The target is the antibiotic biosynthesis monooxygenase of Nocardioides bruguierae.

Target sequence: MTDTRPADAENVVLRGTLTAPDAQVATLVETHMPRHVELSLAEPGCLHFEVTPAAAPLTWELSERFVDTAAFRAHQARGAASEWATVSALLSEDFRITGLTD

Starting minibinder: MPSPTSKEKAKKIRAAIREALRRNSTPRDALREIVFAYYELGMDSPLFYRIVKERAKDDPKAREAFERLFNYV

Predicted starting complex, target first:
């Protein structure tokens, strides 16, 4: 059975930035982000997950791609149960999500 | 020397939540203090989340402070 639809047509893409309010919170990001990236990339539906320091202080750029909405929602559920959720709750988030179907 | 039990950690985090909410005028500042207390105590994540959910049920200030924690993106 061949898939006649472009695979990327159902992709969910998240792009944007995270900003910490101060250096202590930024240290929590540096401590916990690597594991969050590792676990995210291990998810079956995760196609791309990259976090890089931005030029602005205390700021990181996010680039995420998932096969479909179900994969993105599974990613959110895992993150919500993780240590990373406690850190991310302290961050200012400025990002866009495209491709969601729910 | 034995480590604090989960019961002692729960007692301490509940006290830390109460003080953070009392001392801080903004939800973000309160949440920051609570998260750092959570890490200082080294407590289990599931227990922490249960306690914050319980507190948010009956306390509007707590619910506001924990909103970002409940709405993970």
């Amino acid at each position: 059975m061949t898939d006649t639809r472009p695979a990327d047509a159902e992709n969910v893409v998240l792009r944007g930035t995270l900003t910490a309010p101060d250096a202590q919170v930024a240290t929590l990001v540096e401590t916990h982000m690597p594991r969050h990236v590792e676990l995210s990339l291990a998810e079956p539906g995760c196609l791309h997950f990259e976090v890089t320091p931005a030029a602005a202080p205390l700021t990181w750029e996010l680039s995420e791609r998932f096969v479909d909405t179900a994969a993105f929602r599974a990613h959110q559920a895992r993150g919500a149960a993780s240590e990373w959720a406690t850190v991310s709750a302290l961050l200012s988030e400025d990002f866009r999500i495209t491709g969601l179907t729910d | 020397m034995p480590s604090p039990t989960s019961k002692e950690k729960a007692k301490k985090i509940r006290a830390a939540i109460r003080e953070a909410l009392r001392r801080n005028s903004t939800p973000r500042d309160a949440l920051r203090e609570i998260v750092f207390a959570y890490y200082e105590l080294g407590m289990d994540s599931p227990l922490f989340y249960r306690i914050v959910k319980e507190r948010a049920k009956d306390d509007p200030k707590a619910r506001e402070a924990f909103e970002r924690l409940f709405n993970y993106v």

All structures and binding outcomes described here come from computation, and none has been measured.

What happens when the starting binder takes p.Ala15Arg and p.Arg32Tyr?

Result: The design ranks higher and becomes the parent. In the binder's second helix, Arg32 forms a salt bridge with target Asp22 and a hydrogen bond to Gln24. Tyrosine gives these up, but hydrogen-bonds to Asp22 and lays its ring against Val25 and Leu90. Position 15, in the first helix, has no lasting target contact with either side chain. The two mutations arrive together, so neither can claim the gain.

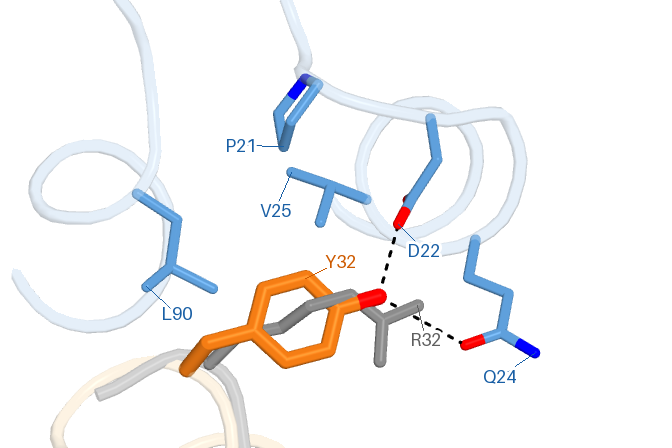
The p.Arg32Tyr site with target Asp22, Gln24, Val25 and Leu90, showing the old side chain in gray, the new one in orange and the target's residues in blue. In every panel, a dashed line is a polar contact in that particular model; some don't hold up in repeat predictions, and the text doesn't count them.

How does this parent respond to p.Tyr32Phe, p.Phe36Val and p.Phe48Asp?

Result: It ranks far lower, and the binder can no longer be placed reliably. Phenylalanine at 32 lacks the hydroxyl for bonding to target Asp22. Valine is much smaller than Phe36, which covers target Gln24, Val25 and Leu28. Aspartate puts a charge in the third helix, where Phe48 grazes target Thr86. Any of these could contribute.

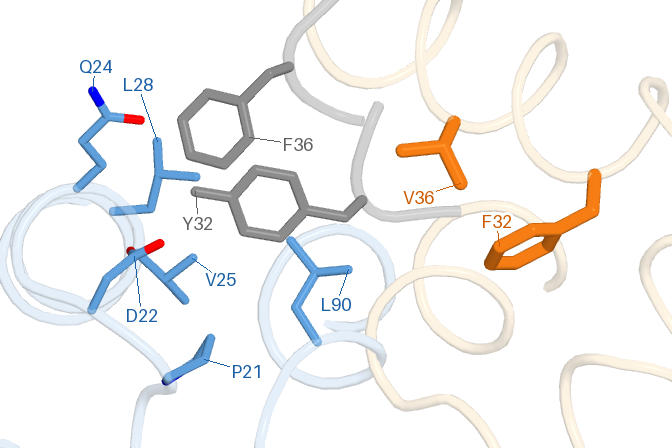
The p.Tyr32Phe and p.Phe36Val mutations, overlaid on the parent's pose near target Asp22, Val25 and Leu28.

What about p.Tyr32Ala, p.Arg68Ile and p.Leu69Arg?

Result: The combination is predicted to be very harmful, and its pose is uncertain. Alanine removes the ring and hydroxyl at 32. In the binder's fourth helix, isoleucine cannot reproduce Arg68's salt bridge with target Glu93, and an arginine at 69 adds charge where the binder's backbone bonds to target Ala81. Lost polar pairings are a plausible cause.

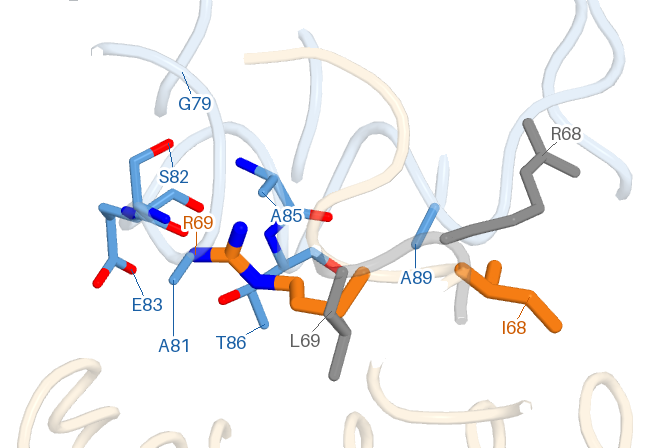
The p.Leu69Arg and p.Arg68Ile mutations, superimposed on the parent's pose beside target Ala81, Thr86 and Ala89.

What follows from p.Ile13Met, p.Tyr32Arg and p.Asp58Thr?

Result: The modelled interaction gets stronger, and this design is the new parent, with Arg15 also carried forward. The restored Arg32 pairs with the negative charge of target Asp22, hydrogen-bonds to Gln24 and rests against Leu90. Binder Tyr39 gains a hydrogen bond to target His32. Positions 13 and 58 make no stable target contact before or after, so any effect of theirs is presumably indirect.

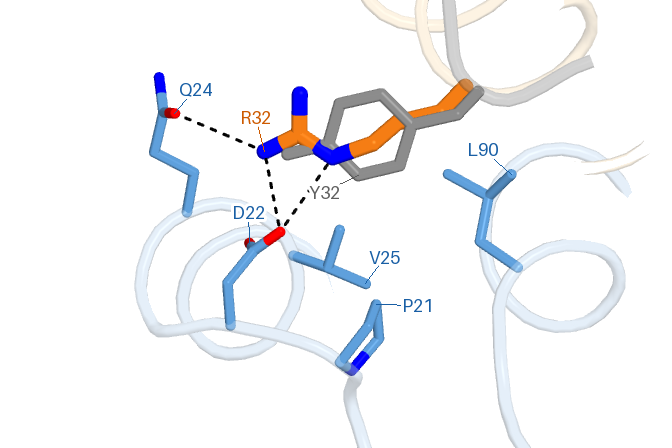
The p.Tyr32Arg site, with target Asp22, Gln24 and Leu90.

How do p.Leu31Ala, p.Arg32Tyr and p.Ser45Leu fare?

Result: This design is predicted to bind more weakly than the parent. Binder Leu31, in the second helix, covers target Ala89 and Leu90, whereas alanine only brushes Leu90. Tyr32 trades the salt bridge to target Asp22 for a hydrogen bond, and Leu45, in the third helix, meets target Ser82. Reduced hydrophobic cover at 31 may account for part of the drop.

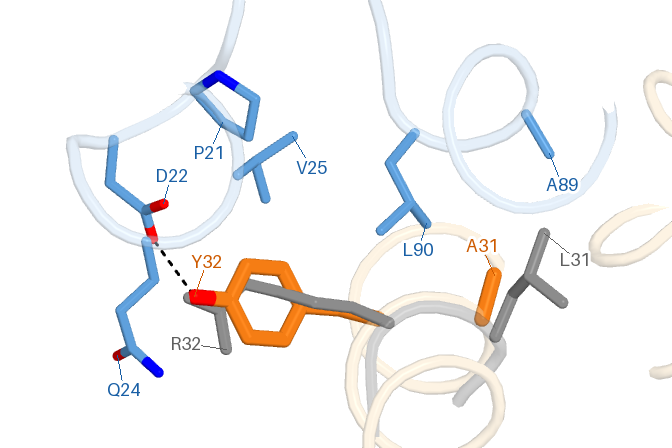
The p.Arg32Tyr and p.Leu31Ala sites, facing target Asp22, Val25, Ala89 and Leu90.

What is the effect of pairing p.Arg32Tyr with p.Tyr72Pro?

Result: The pair ranks lower. Tyr72, in the binder's terminal loop, hydrogen-bonds to target His36 and His75 and lies against Gln76, Gly79, Ala80 and Trp84. Proline, compact and without a hydroxyl, reaches only Gly79, Ala80 and Ala85. Tyr32 again gives up the salt bridge, and binder Tyr39 loses its bonds to target His32 and Thr86, so the cost may be spread over several sites.

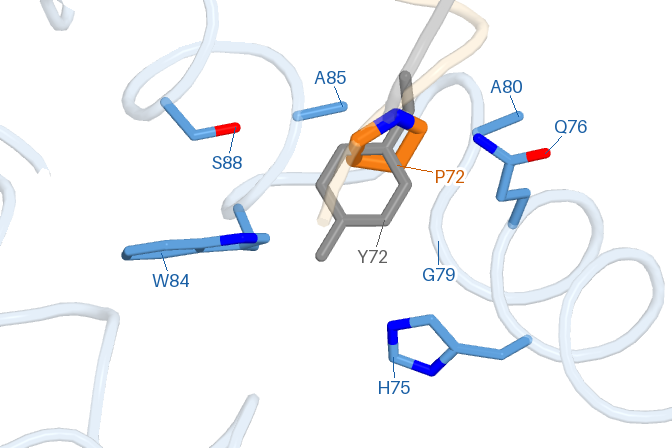
The p.Tyr72Pro site among target His75, Gly79, Ala80 and Trp84.

What if the second helix takes p.Leu31Thr, p.Phe36Leu and p.Tyr38Met?

Result: The modelled interaction gets much weaker. Thr31 loses target Ala89 and scarcely reaches Leu90. Leu36 keeps target Gln24 but loses Val25 and Leu28. Met38 still touches target Thr86, but has no hydroxyl to replace Tyr38's bond to Glu83, and binder Tyr39 also lets go of Glu83. The helix appears to lose both its hydrophobic fit and its polar anchoring.

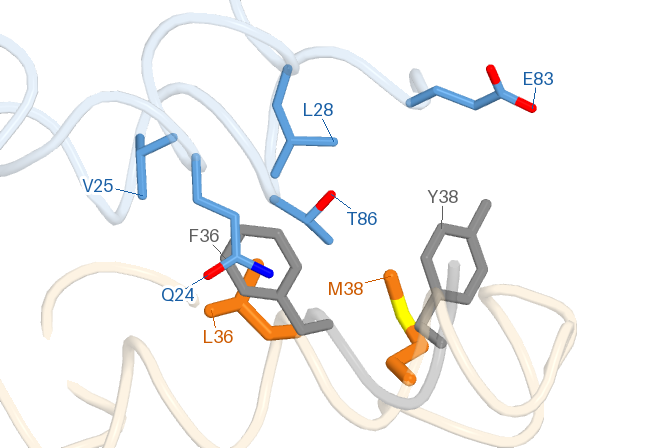
The p.Phe36Leu and p.Tyr38Met sites, with target Gln24, Val25, Leu28, Glu83 and Thr86.

Where do p.Ser6Pro, p.Arg32Tyr and p.Phe70Gln leave the design?

Result: It ranks far lower, with no dependable binding arrangement. Binder Ser6 has no regular target contact, but proline could disturb the first helix. Glutamine replaces the hydrophobic ring of Phe70, in the fourth helix, which sits against target Ala81. Since Tyr32 is compatible with a defined pose in other designs, suspicion falls more on the other two mutations.

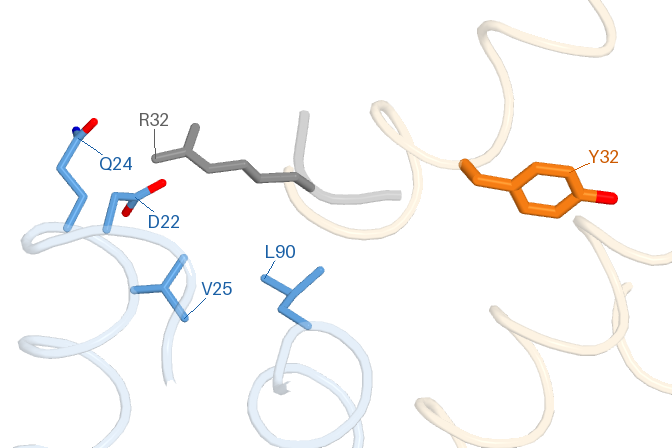
The p.Arg32Tyr mutation, overlaid on the parent's pose near target Asp22, Gln24, Val25 and Leu90.

How does the parent take p.Arg28Lys, p.Arg32Tyr and p.Ala56Gly?

Result: The set is predicted to be harmless but no improvement, so the parent stays. Lys28, in the second helix, leans on target Leu90 as arginine does, probably through its similar hydrocarbon stem. Tyr32 here hydrogen-bonds to both target Asp22 and Gln24 while touching Val25 and Leu90, which may make up for the salt bridge. Neither residue at binder position 56 holds a target contact.

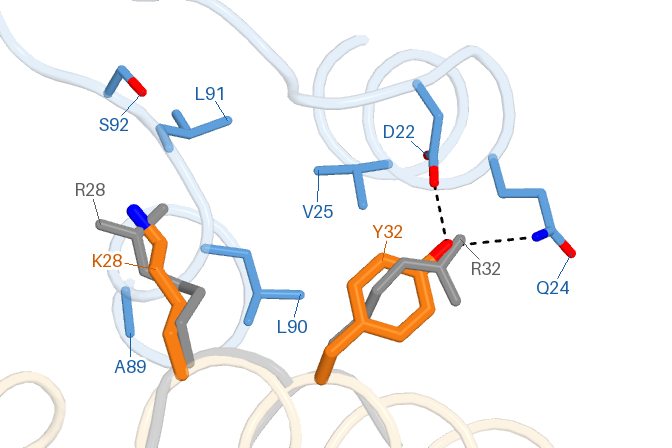
The p.Arg32Tyr and p.Arg28Lys sites, beside target Asp22, Gln24, Val25 and Leu90.

What comes of p.Arg28Glu, p.Phe36Tyr and p.Tyr72Thr?

Result: Predicted binding is far weaker. Glu28, shorter and oppositely charged, loses target Leu90. Tyr36 keeps target Gln24 and Val25 but not Leu28, perhaps because a hydroxyl suits that nonpolar spot poorly. Thr72 touches only target Gly79 and Ala85, without the bonds to His36 and His75. Binder Arg32 also loses its bond to target Gln24, so no single site can be blamed.

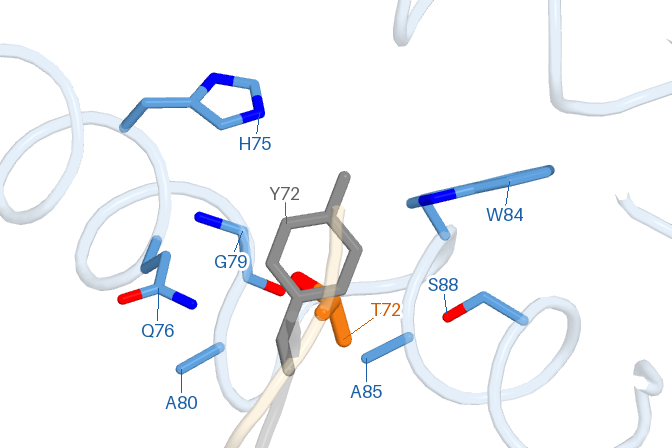
The p.Tyr72Thr site, with target His75, Gly79, Trp84 and Ala85.

What do p.Tyr39Ile, p.Arg50Glu and p.Tyr72Pro do together?

Result: They are predicted to be harmful. Tyr39, in the binder's second helix, both touches target Leu28 and hydrogen-bonds to His32, Glu83 and Thr86. Isoleucine preserves only the Leu28 contact, suggesting that a purely hydrophobic side chain does just part of the job. Pro72 again lacks the bonds to the target histidines, while binder position 50 has no persistent contact either way.

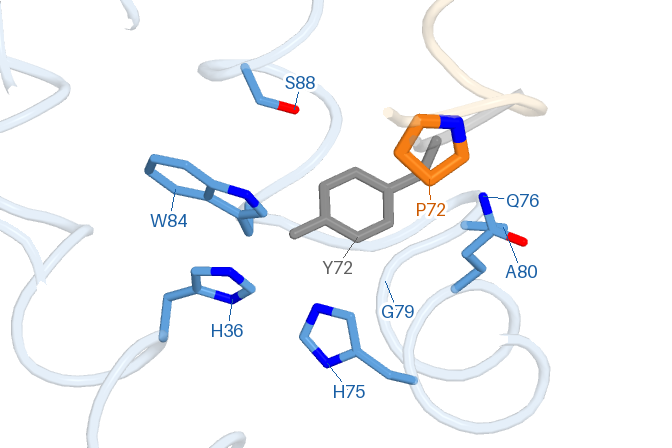
The p.Tyr72Pro site, near target His36, His75, Gly79 and Ala80.

How does a design with p.Arg32Phe, p.Leu69Ile and p.Val73Ile compare?

Result: It ranks well below the parent. Phe32 touches target Pro21 and Leu90 but has no polar group for Asp22 or Gln24. Ile69 contacts target Ala89, and the backbone bond to Ala81 disappears. At the binder's tip, Ile73 meets target Phe95 just as valine does. The lost polar contacts at 32 and 69 seem the likelier causes.

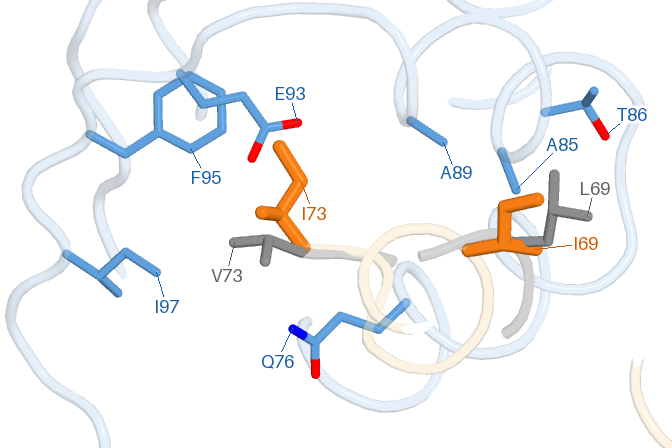
The p.Val73Ile and p.Leu69Ile sites, with target Ala89 and Phe95.

And with p.Arg32Lys, p.Leu69Phe and p.Val73Leu?

Result: This design is predicted to bind much more weakly. Lys32 keeps the salt bridge to target Asp22 and the bond to Gln24, and Leu73 keeps target Phe95. Phe69 lies against target Ala85, Thr86 and Ala89 but loses the backbone bond to Ala81, while binder Tyr49 and Phe70 also leave Ala81. The larger ring may shift this part of the binder, though no design tests it alone.

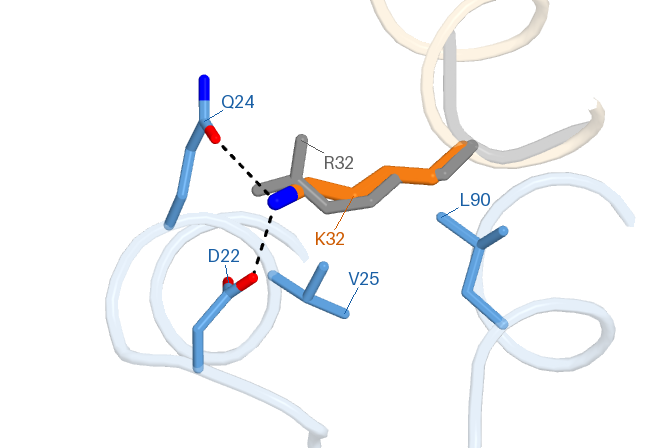
The p.Arg32Lys site, beside target Asp22, Gln24, Val25 and Leu90.

What changes with p.Phe36Leu and p.Tyr38Trp?

Result: The modelled interaction weakens sharply. Leu36 again falls short of target Val25 and Leu28. Trp38 covers target Glu83 and Thr86 but makes no hydrogen bond to Glu83, and binder Tyr39 loses its bonds to target His32 and Glu83. Aromatic bulk at 38 apparently cannot offset these losses.

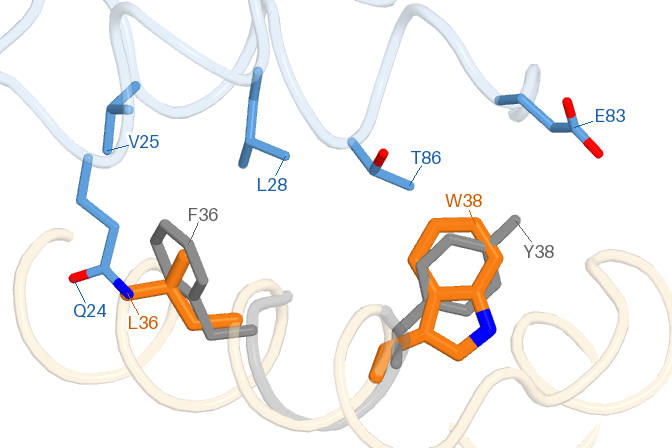
The p.Phe36Leu and p.Tyr38Trp sites, facing target Gln24, Val25, Leu28, Glu83 and Thr86.

What is the outcome of p.Ser45Leu with p.Tyr72Pro?

Result: The design ranks about level with the parent, which is retained. Pro72 loses the bonds to target His36 and His75. However, where Ser45 only skims target Glu83, leucine settles against Ala81 and Ser82. Binder Tyr49 shifts to target Ala80, and binder Arg28 gains a bond to target Ser92. These gains may compensate, so Tyr72 is not indispensable in every setting.

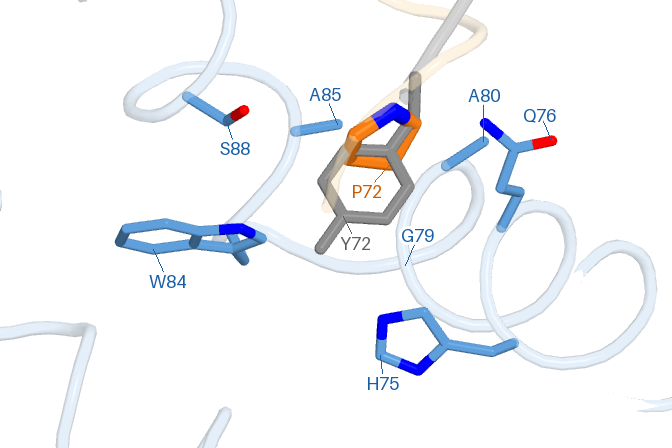
The p.Tyr72Pro site, with target His75, Gln76, Gly79, Ala80 and Trp84.

How does p.Arg32Tyr fare alongside p.Arg55Met?

Result: Together they are predicted to weaken binding. Tyr32 bonds to target Asp22 and touches Val25, but the salt bridge and the contacts with Gln24 and Leu90 are gone. Binder position 55 has no sustained target contact in either form. Given its mixed showing across designs, tyrosine at 32 seems to depend on the accompanying mutations.

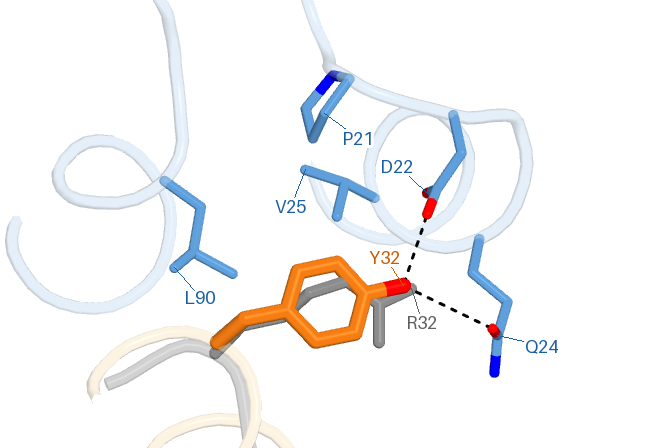
The p.Arg32Tyr site, among target Pro21, Asp22, Gln24, Val25 and Leu90.

The best design overall is the parent formed by p.Ile13Met, p.Tyr32Arg and p.Asp58Thr: MPSPTSKEKAKKMRRAIREALRRNSTPRDALREIVFAYYELGMDSPLFYRIVKERAKTDPKAREAFERLFNYV

It ranks far higher than the starting binder, and its interface is modelled with confidence. With Arg32 restored, it differs from the start only by p.Ile13Met, p.Ala15Arg and p.Asp58Thr. None of these residues holds a steady contact with the target, so direct contacts do not explain the gain.

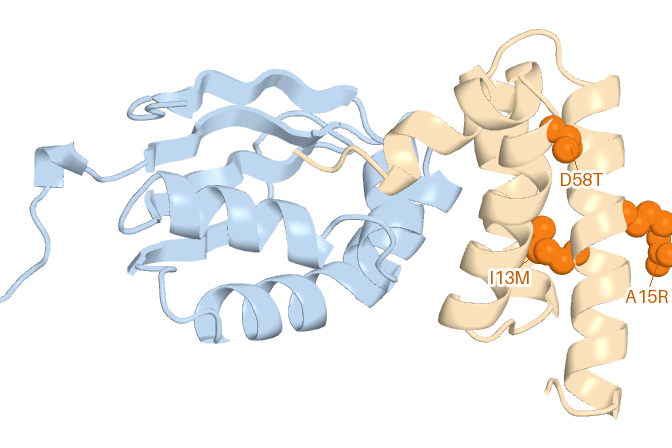
The whole final complex, with the target in pale blue, the binder in pale orange and the side chains that differ from the start as orange spheres.

For this target, the predictions favor a second helix that combines hydrophobic cover with well-placed polar groups, although every design changes several residues and single-site preferences remain inferences. Binder Leu31 and Val35 cover target Leu90, joined by a long arginine or lysine at 28, while binder Phe36 spans target Val25 and Leu28. Binder Tyr38 and Tyr39 supply hydrogen bonds around target Glu83. Position 32 does best with a hydrogen-bond donor for target Asp22: arginine, or in some settings tyrosine.

Beyond that helix, the predictions favor binder Tyr49, Leu69 and Phe70 near target Ala81, and binder Arg68 against the target backbone at Ala89 and Leu91. Binder Tyr72 reaches target His36 and His75, and binder Val73 meets target Phe95. They argue against shrinking binder positions 31 or 36, removing the hydroxyls at 38 or 39, putting a nonpolar residue at 32, replacing Leu69, or giving up Tyr72 without new contacts elsewhere.